# Minibinder edits against a Penicillium CENP-V/GFA protein

The target was a CENP-V/GFA domain-containing protein from Penicillium.

Target sequence: MTSGSCACRYITYTTSKPPTYLVNCHCTTCRKQAGAPYQTWASFSADDIRWTTKPTEWRATDTATRSFCPRCGSIITMVLDRDPMSIDVAAGTLAEGETQIPPPSRHIFLQEKASWYHLPEDGAKRWDEWAPGLS

Starting minibinder: PSLGELQRRYRRLMRRFRRVNAEFLSVKYQLQELYPQMGEGASAAQHALEEMLEARWHQLNRQVRRLERQLAQTRRMMARAAQ

Every structure and effect on binding described here was a model's prediction, presumably a reasonable guess, and none was measured.

## L25V and E68K

The binder's L25, on helix 1, rested against target D83. Its E68, on helix 2, lay against target T63 and formed a salt bridge with target R82. With both edited, the design ranked far worse than the starting binder. The model could not place it reliably on the target. Lysine would put a positive charge beside R82, and valine has less reach than leucine, but neither edit could be singled out.

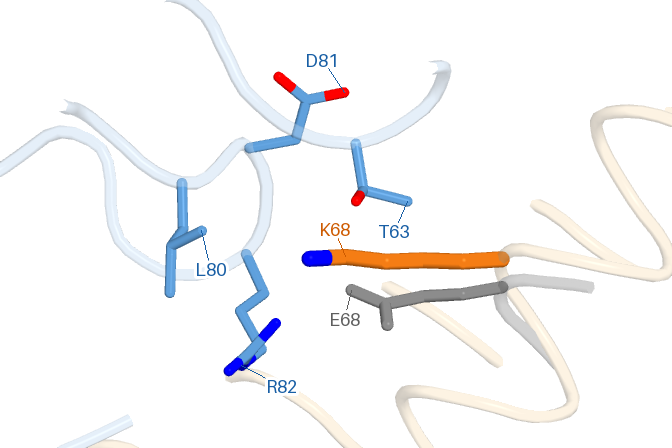
E68K is overlaid on the earlier design's pose near target T63, L80, D81 and R82, with the old side chain gray, the new one orange and target residues blue. Only one of the repeated predictions is pictured each time, with dashes for its possible hydrogen bonds; only those that persist from model to model count as bonds in the text.

## V64A

V64, on the binder's second helix, packed against target R82. Predicted affinity fell when it became alanine. A64 still touched R82, while the binder's K28 lost a hydrogen bond to the backbone of target S135. The smaller side chain probably covered less of the arginine's hydrocarbon stem.

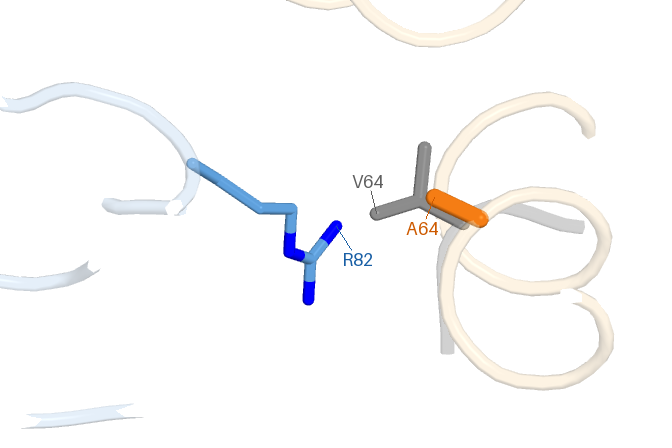
V64A is shown beside target R82.

## E54K

The binder's E54, also on helix 2, leaned on P132 in the target's C-terminal loop. The design with lysine here underperformed in silico. K54 kept the proline contact, and the bond from binder K28 to target S135 again disappeared. The reversed charge may have been unfavorable, but the contacts gave no clear explanation.

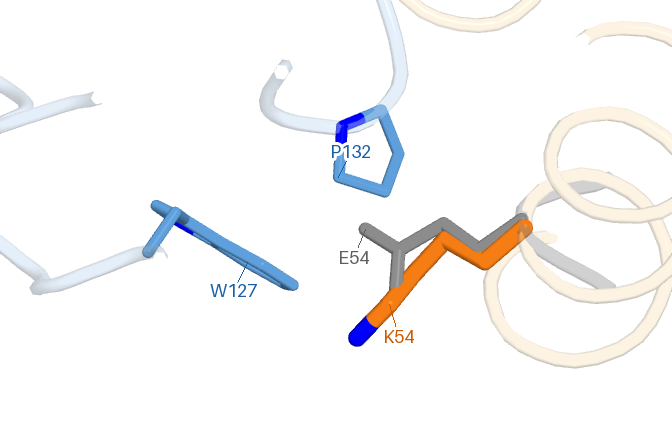
E54K appears with target W127 and P132.

## N21M and L31V

Both edits lay on helix 1. Binder N21 touched target R82 and hydrogen-bonded to its backbone, while binder L31 covered target P132 and G133. Computed binding went down sharply, and no dependable arrangement of the complex emerged. Methionine cannot reproduce the amide's hydrogen bond, and valine may have been too short to reach the loop. Either loss, or both, could have been responsible.

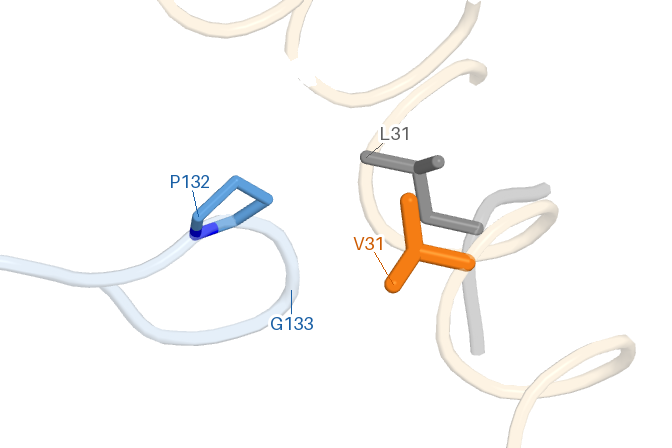
L31V is drawn next to target P132 and G133.

## N21Y and W57I

This design replaced binder N21, the partner of target R82's backbone, along with W57 on helix 2, whose indole lay across target W130, A131 and P132. It ranked far below the current lead. Its position on the target was uncertain. Tyrosine may have crowded a site suited to a small amide, and isoleucine lacks tryptophan's broad, flat face, though the two effects could not be separated.

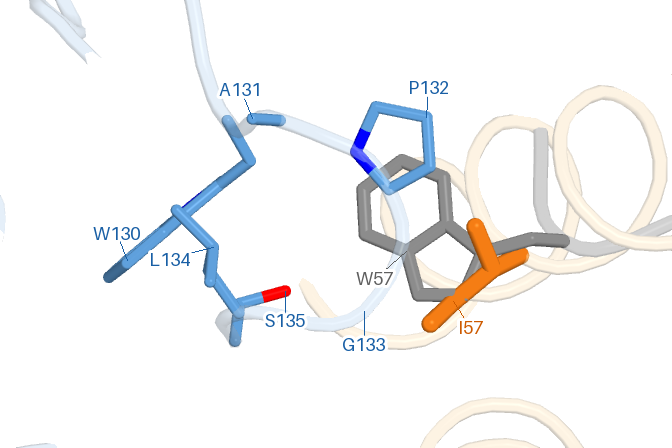
W57I is superimposed on the earlier design's pose, alongside target residues W130 through S135.

## K28Y and R65D

The binder's K28, on helix 1, formed a salt bridge with target D83, touched G133 and S135, and hydrogen-bonded to the S135 backbone. Binder R65, on helix 2, only grazed target R82. Together the edits were expected to hurt binding badly.

Y28 instead hydrogen-bonded to target Y21 and touched P132. New salt bridges joined binder D65 to target R82 and binder E50 to target K125, while binder Q32 lost its bond to the backbone of target G133. The new pairings apparently could not make up for those given up, though the cost of each edit was unknown.

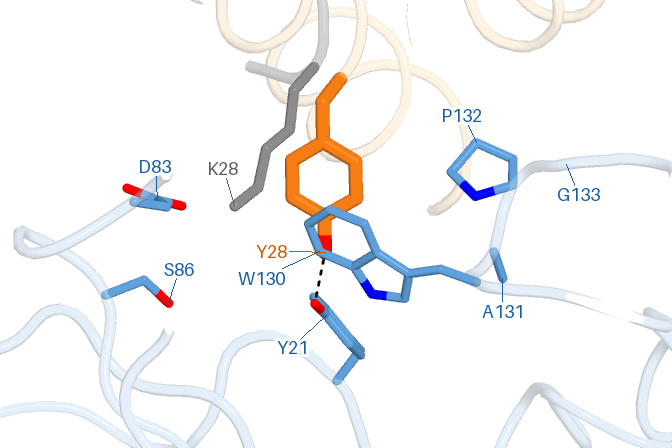
K28Y is shown among target Y21, D83, S86 and W130 through G133.

## N61D

N61, on the binder's helix 2, made only glancing contact with target W130 and S135. Aspartate left predicted affinity about the same, and the edit was not kept. D61 gained a salt bridge with target R82, while binder K28 lost its hydrogen bond to target S135. Since R82 already paired with binder E68, another acid may have added little.

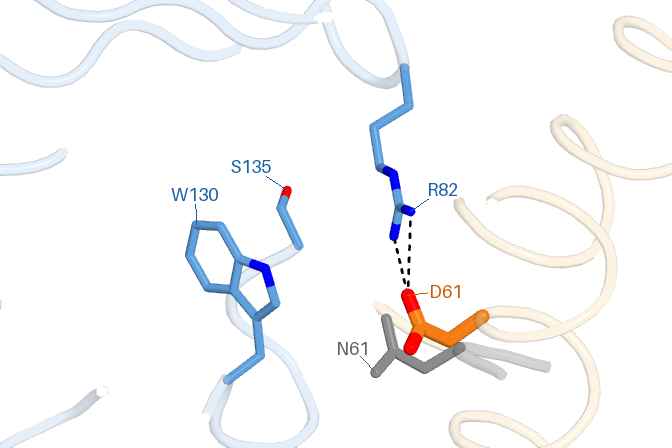
N61D is pictured with target R82, W130 and S135.

## F17D and E68A

Binder F17, on helix 1, packed against target R82, and binder E68 paired with that arginine while touching target T63. The doubly edited design ranked worse. D17 formed its own salt bridge with R82, but A68 made no lasting contact. Binder Q32 picked up target Y21, whereas binder A72 and R76 both lost target D62. Moving the acid to helix 1 probably left helix 2 less well anchored, although losing the phenyl ring could also have mattered.

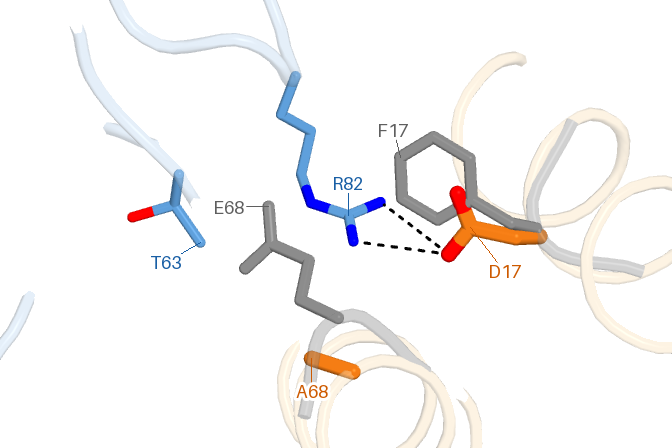
E68A and F17D are shown with target T63 and R82.

## Y29N

The binder's Y29, on helix 1, lay against target D83 and hydrogen-bonded to it. With asparagine here, the design outperformed the starting binder in silico and became the current lead.

N29 had no consistent contact with the target. Elsewhere, binder W57 gained packing against target L134 and a hydrogen bond to its backbone. Removing the bulky ring may have let the helices settle closer to the C-terminal loop. The bond from binder K28 to target S135 vanished here too, so its loss was a poor explanation for earlier declines.

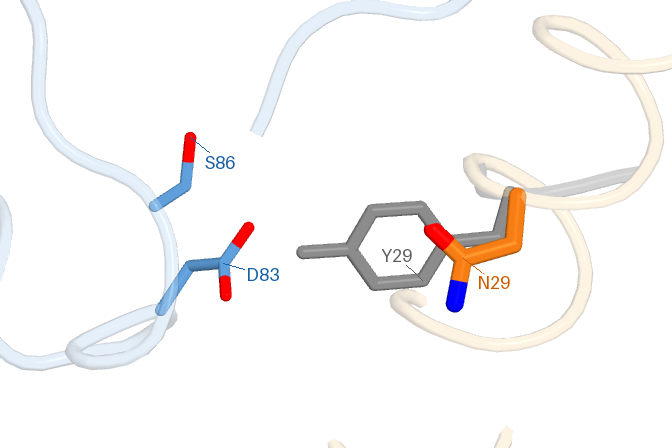
Y29N appears near target D83 and S86.

## F24I and N61K

In the current lead, F24 on helix 1 packed against target S135, and N61 on helix 2 brushed target W130. Editing both made predicted affinity fall steeply. The model found no convincing placement for this binder. Isoleucine may have filled the aromatic ring's space poorly, and lysine may have been repelled by nearby target R82, but neither idea was tested alone.

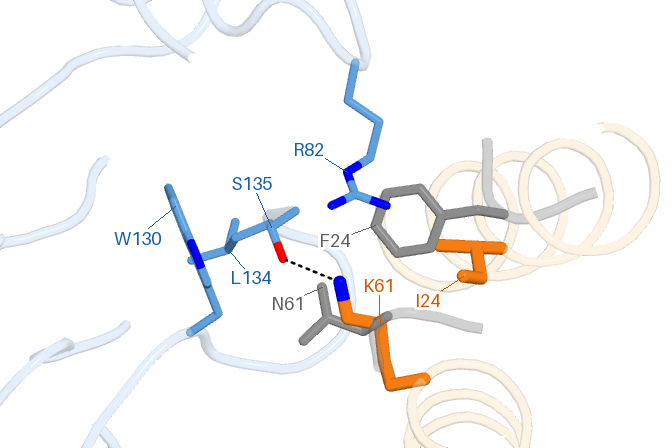
N61K and F24I are drawn with target R82, W130, L134 and S135.

## Q32N and H58F

Binder Q32, on helix 1, touched target Y21 and hydrogen-bonded to the backbone of G133. Binder H58, on helix 2, barely reached target P132. Computed binding went up, and this design became the current lead, carrying both edits along with Y29N.

N32 kept the glutamine's contacts and added target T20, while F58 packed against target W127 and P132. Binder N21 lost its packing on target R82, and binder R75 lost a hydrogen bond to the backbone of target D62. A phenyl ring plausibly suited the tryptophan and proline better than polar histidine did, and the shorter amide may have fitted more snugly. The gain could be credited only to the pair.

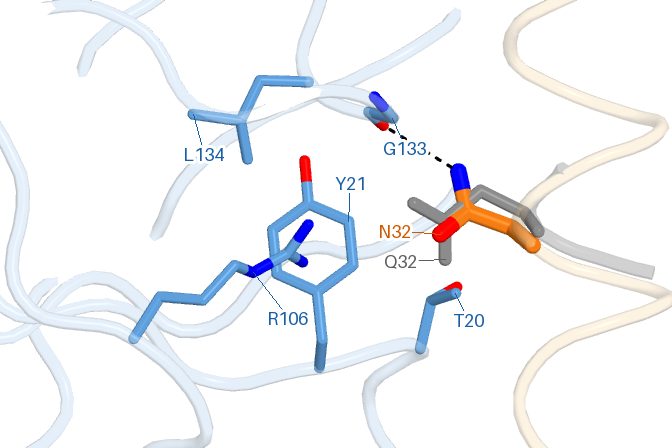
Q32N is shown with target T20, Y21, R106, G133 and L134.

## E68Y

The binder's E68 still packed against target T63 and R82 and formed its salt bridge with the latter. Tyrosine in its place ranked worse than the current lead. Y68 retained only T63. Binder V64 gained contact with R82, but binder R76 lost its salt bridge to target D62. Together with the lysine and alanine designs, this single edit suggested that position 68 needed its negative charge.

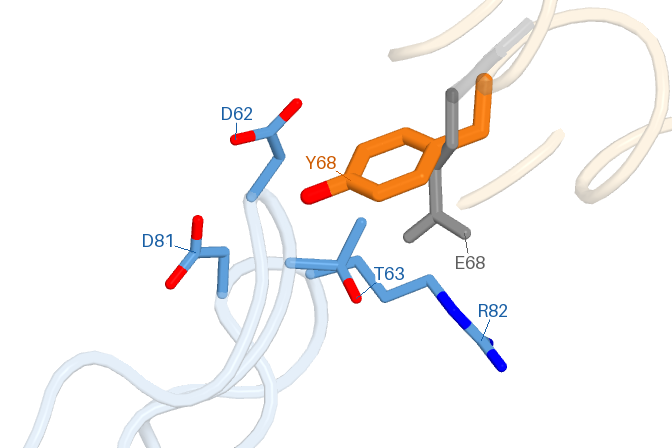
E68Y sits among target D62, T63, D81 and R82.

## K28E

In the current lead, K28 paired with target D83 and ran along G133, L134 and S135. Reversing its charge caused a large drop in computed binding.

E28 still touched G133 but now sat close to the like charge of D83. Binder F24 shifted from target S135 to R82, which binder V64 also touched. Binder N32 left target T20 and Y21 and gained a bond to the backbone of L134. Turning attraction into repulsion probably unsettled helix 1, consistent with the earlier tyrosine design, which also lacked the salt bridge.

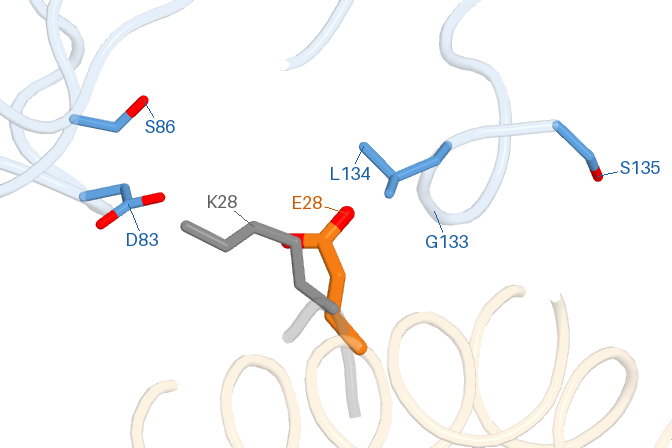
K28E is pictured with target D83, S86, G133, L134 and S135.

## L31N and R75Q

Binder L31 covered target P132 and G133, whereas binder R75, on helix 2, had only marginal contact with target D62. This design underperformed in silico by a wide margin. N31 kept G133 but lost P132, Q75 held no stable contact, and binder N32 lost target T20. Weaker nonpolar packing on the proline was a likely cause, and would also fit the L31V design, but each of those edits came with a second one.

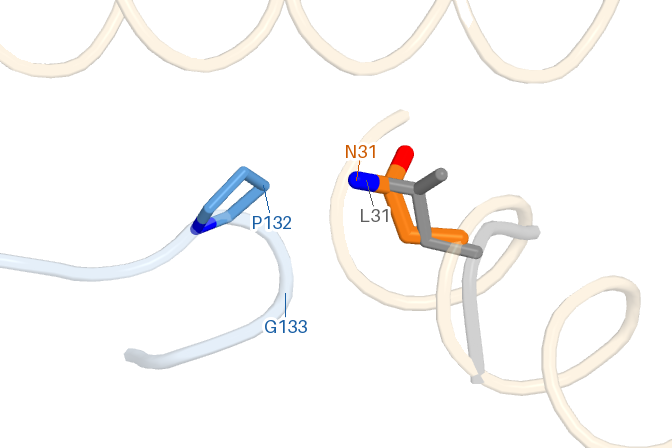
L31N is shown beside target P132 and G133.

## K28Y and W57N

These edits replaced binder K28, the partner of target D83, and binder W57, which spanned target W130 through L134 and hydrogen-bonded to the L134 backbone. The design ranked far worse, and no reliable bound structure was predicted. Tyrosine lacks the charge to pair with D83, and asparagine offers little of the indole's surface. Both helices probably lost their hold on the C-terminal loop.

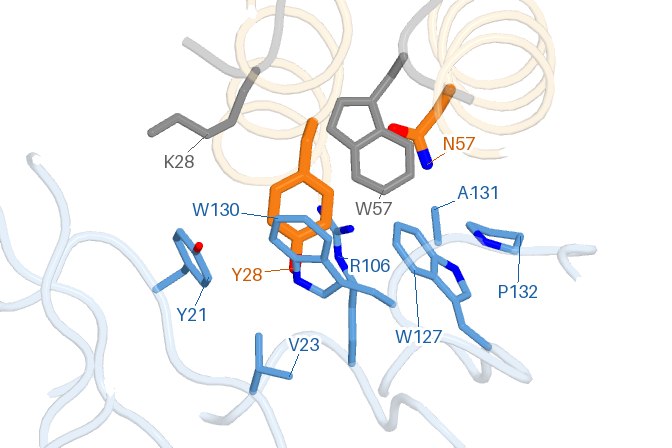
K28Y and W57N appear with target Y21, V23, R106, W127, W130, A131 and P132.

## N61Y

The binder's N61 sat at the fringe of target R82 and W130. Tyrosine left computed binding essentially unchanged, so the current lead stood. Y61 packed against W130, but binder R65 lost that contact, and binder W57 stopped packing on target G133 and L134. The ring seemed to trade one set of contacts for another.

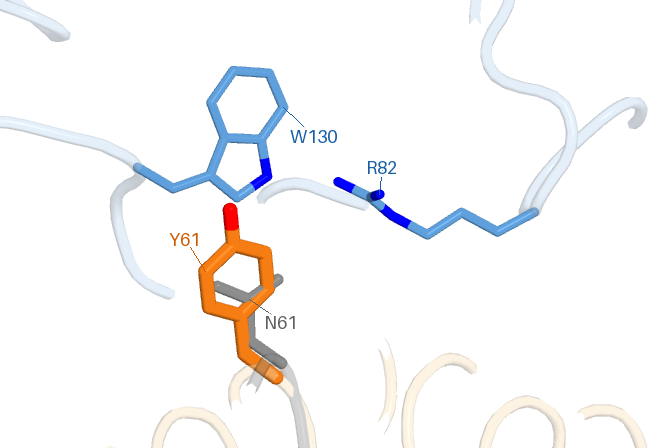
N61Y is drawn with target R82 and W130.

## The design with Y29N, Q32N and H58F

The best design carried these three edits. It ranked far better than the starting binder, and its interface was predicted with confidence.

Final sequence: PSLGELQRRYRRLMRRFRRVNAEFLSVKNQLNELYPQMGEGASAAQHALEEMLEARWFQLNRQVRRLERQLAQTRRMMARAAQ

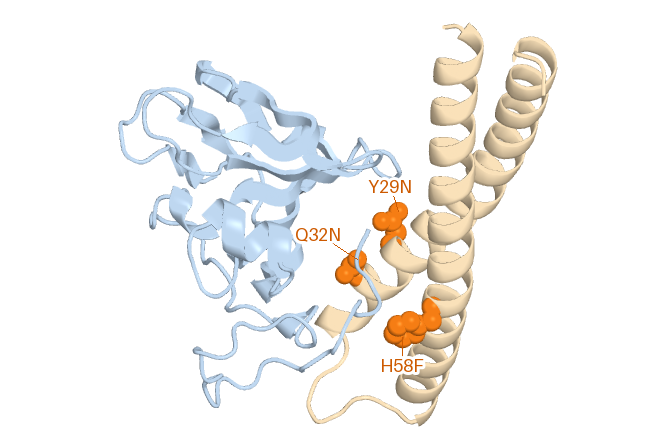
The whole final complex shows the target in pale blue, the binder in pale orange and the side chains that differ from the start as orange spheres.

## What the predictions favored

On the target's C-terminal loop, the predictions favored broad nonpolar side chains: binder W57 across W130 to L134, F58 against W127 and P132, L31 over P132 and G133, and F24 against S135. Small amides suited binder positions 21 and 32, bonding to the backbones of target R82 and G133. These preferences rested on modelled contacts and paired edits, so their individual weights remained uncertain.

Single edits gave firmer support for a positive side chain at binder 28, facing target D83, and a negative one at binder 68, facing target R82. They also favored valine over alanine at 64, glutamate over lysine at 54, and asparagine over tyrosine at 29. Binder F17 on target R82, L25 on D83, and A72 and R76 on D62 rounded out the modelled interface. Position 61 tolerated aspartate or tyrosine without predicted benefit.

The predictions argued against removing or reversing the charges at binder 28 and 68, and against shrinking the side chains that covered the C-terminal loop. An added salt bridge or aromatic contact was not in itself expected to help, particularly when it displaced existing contacts.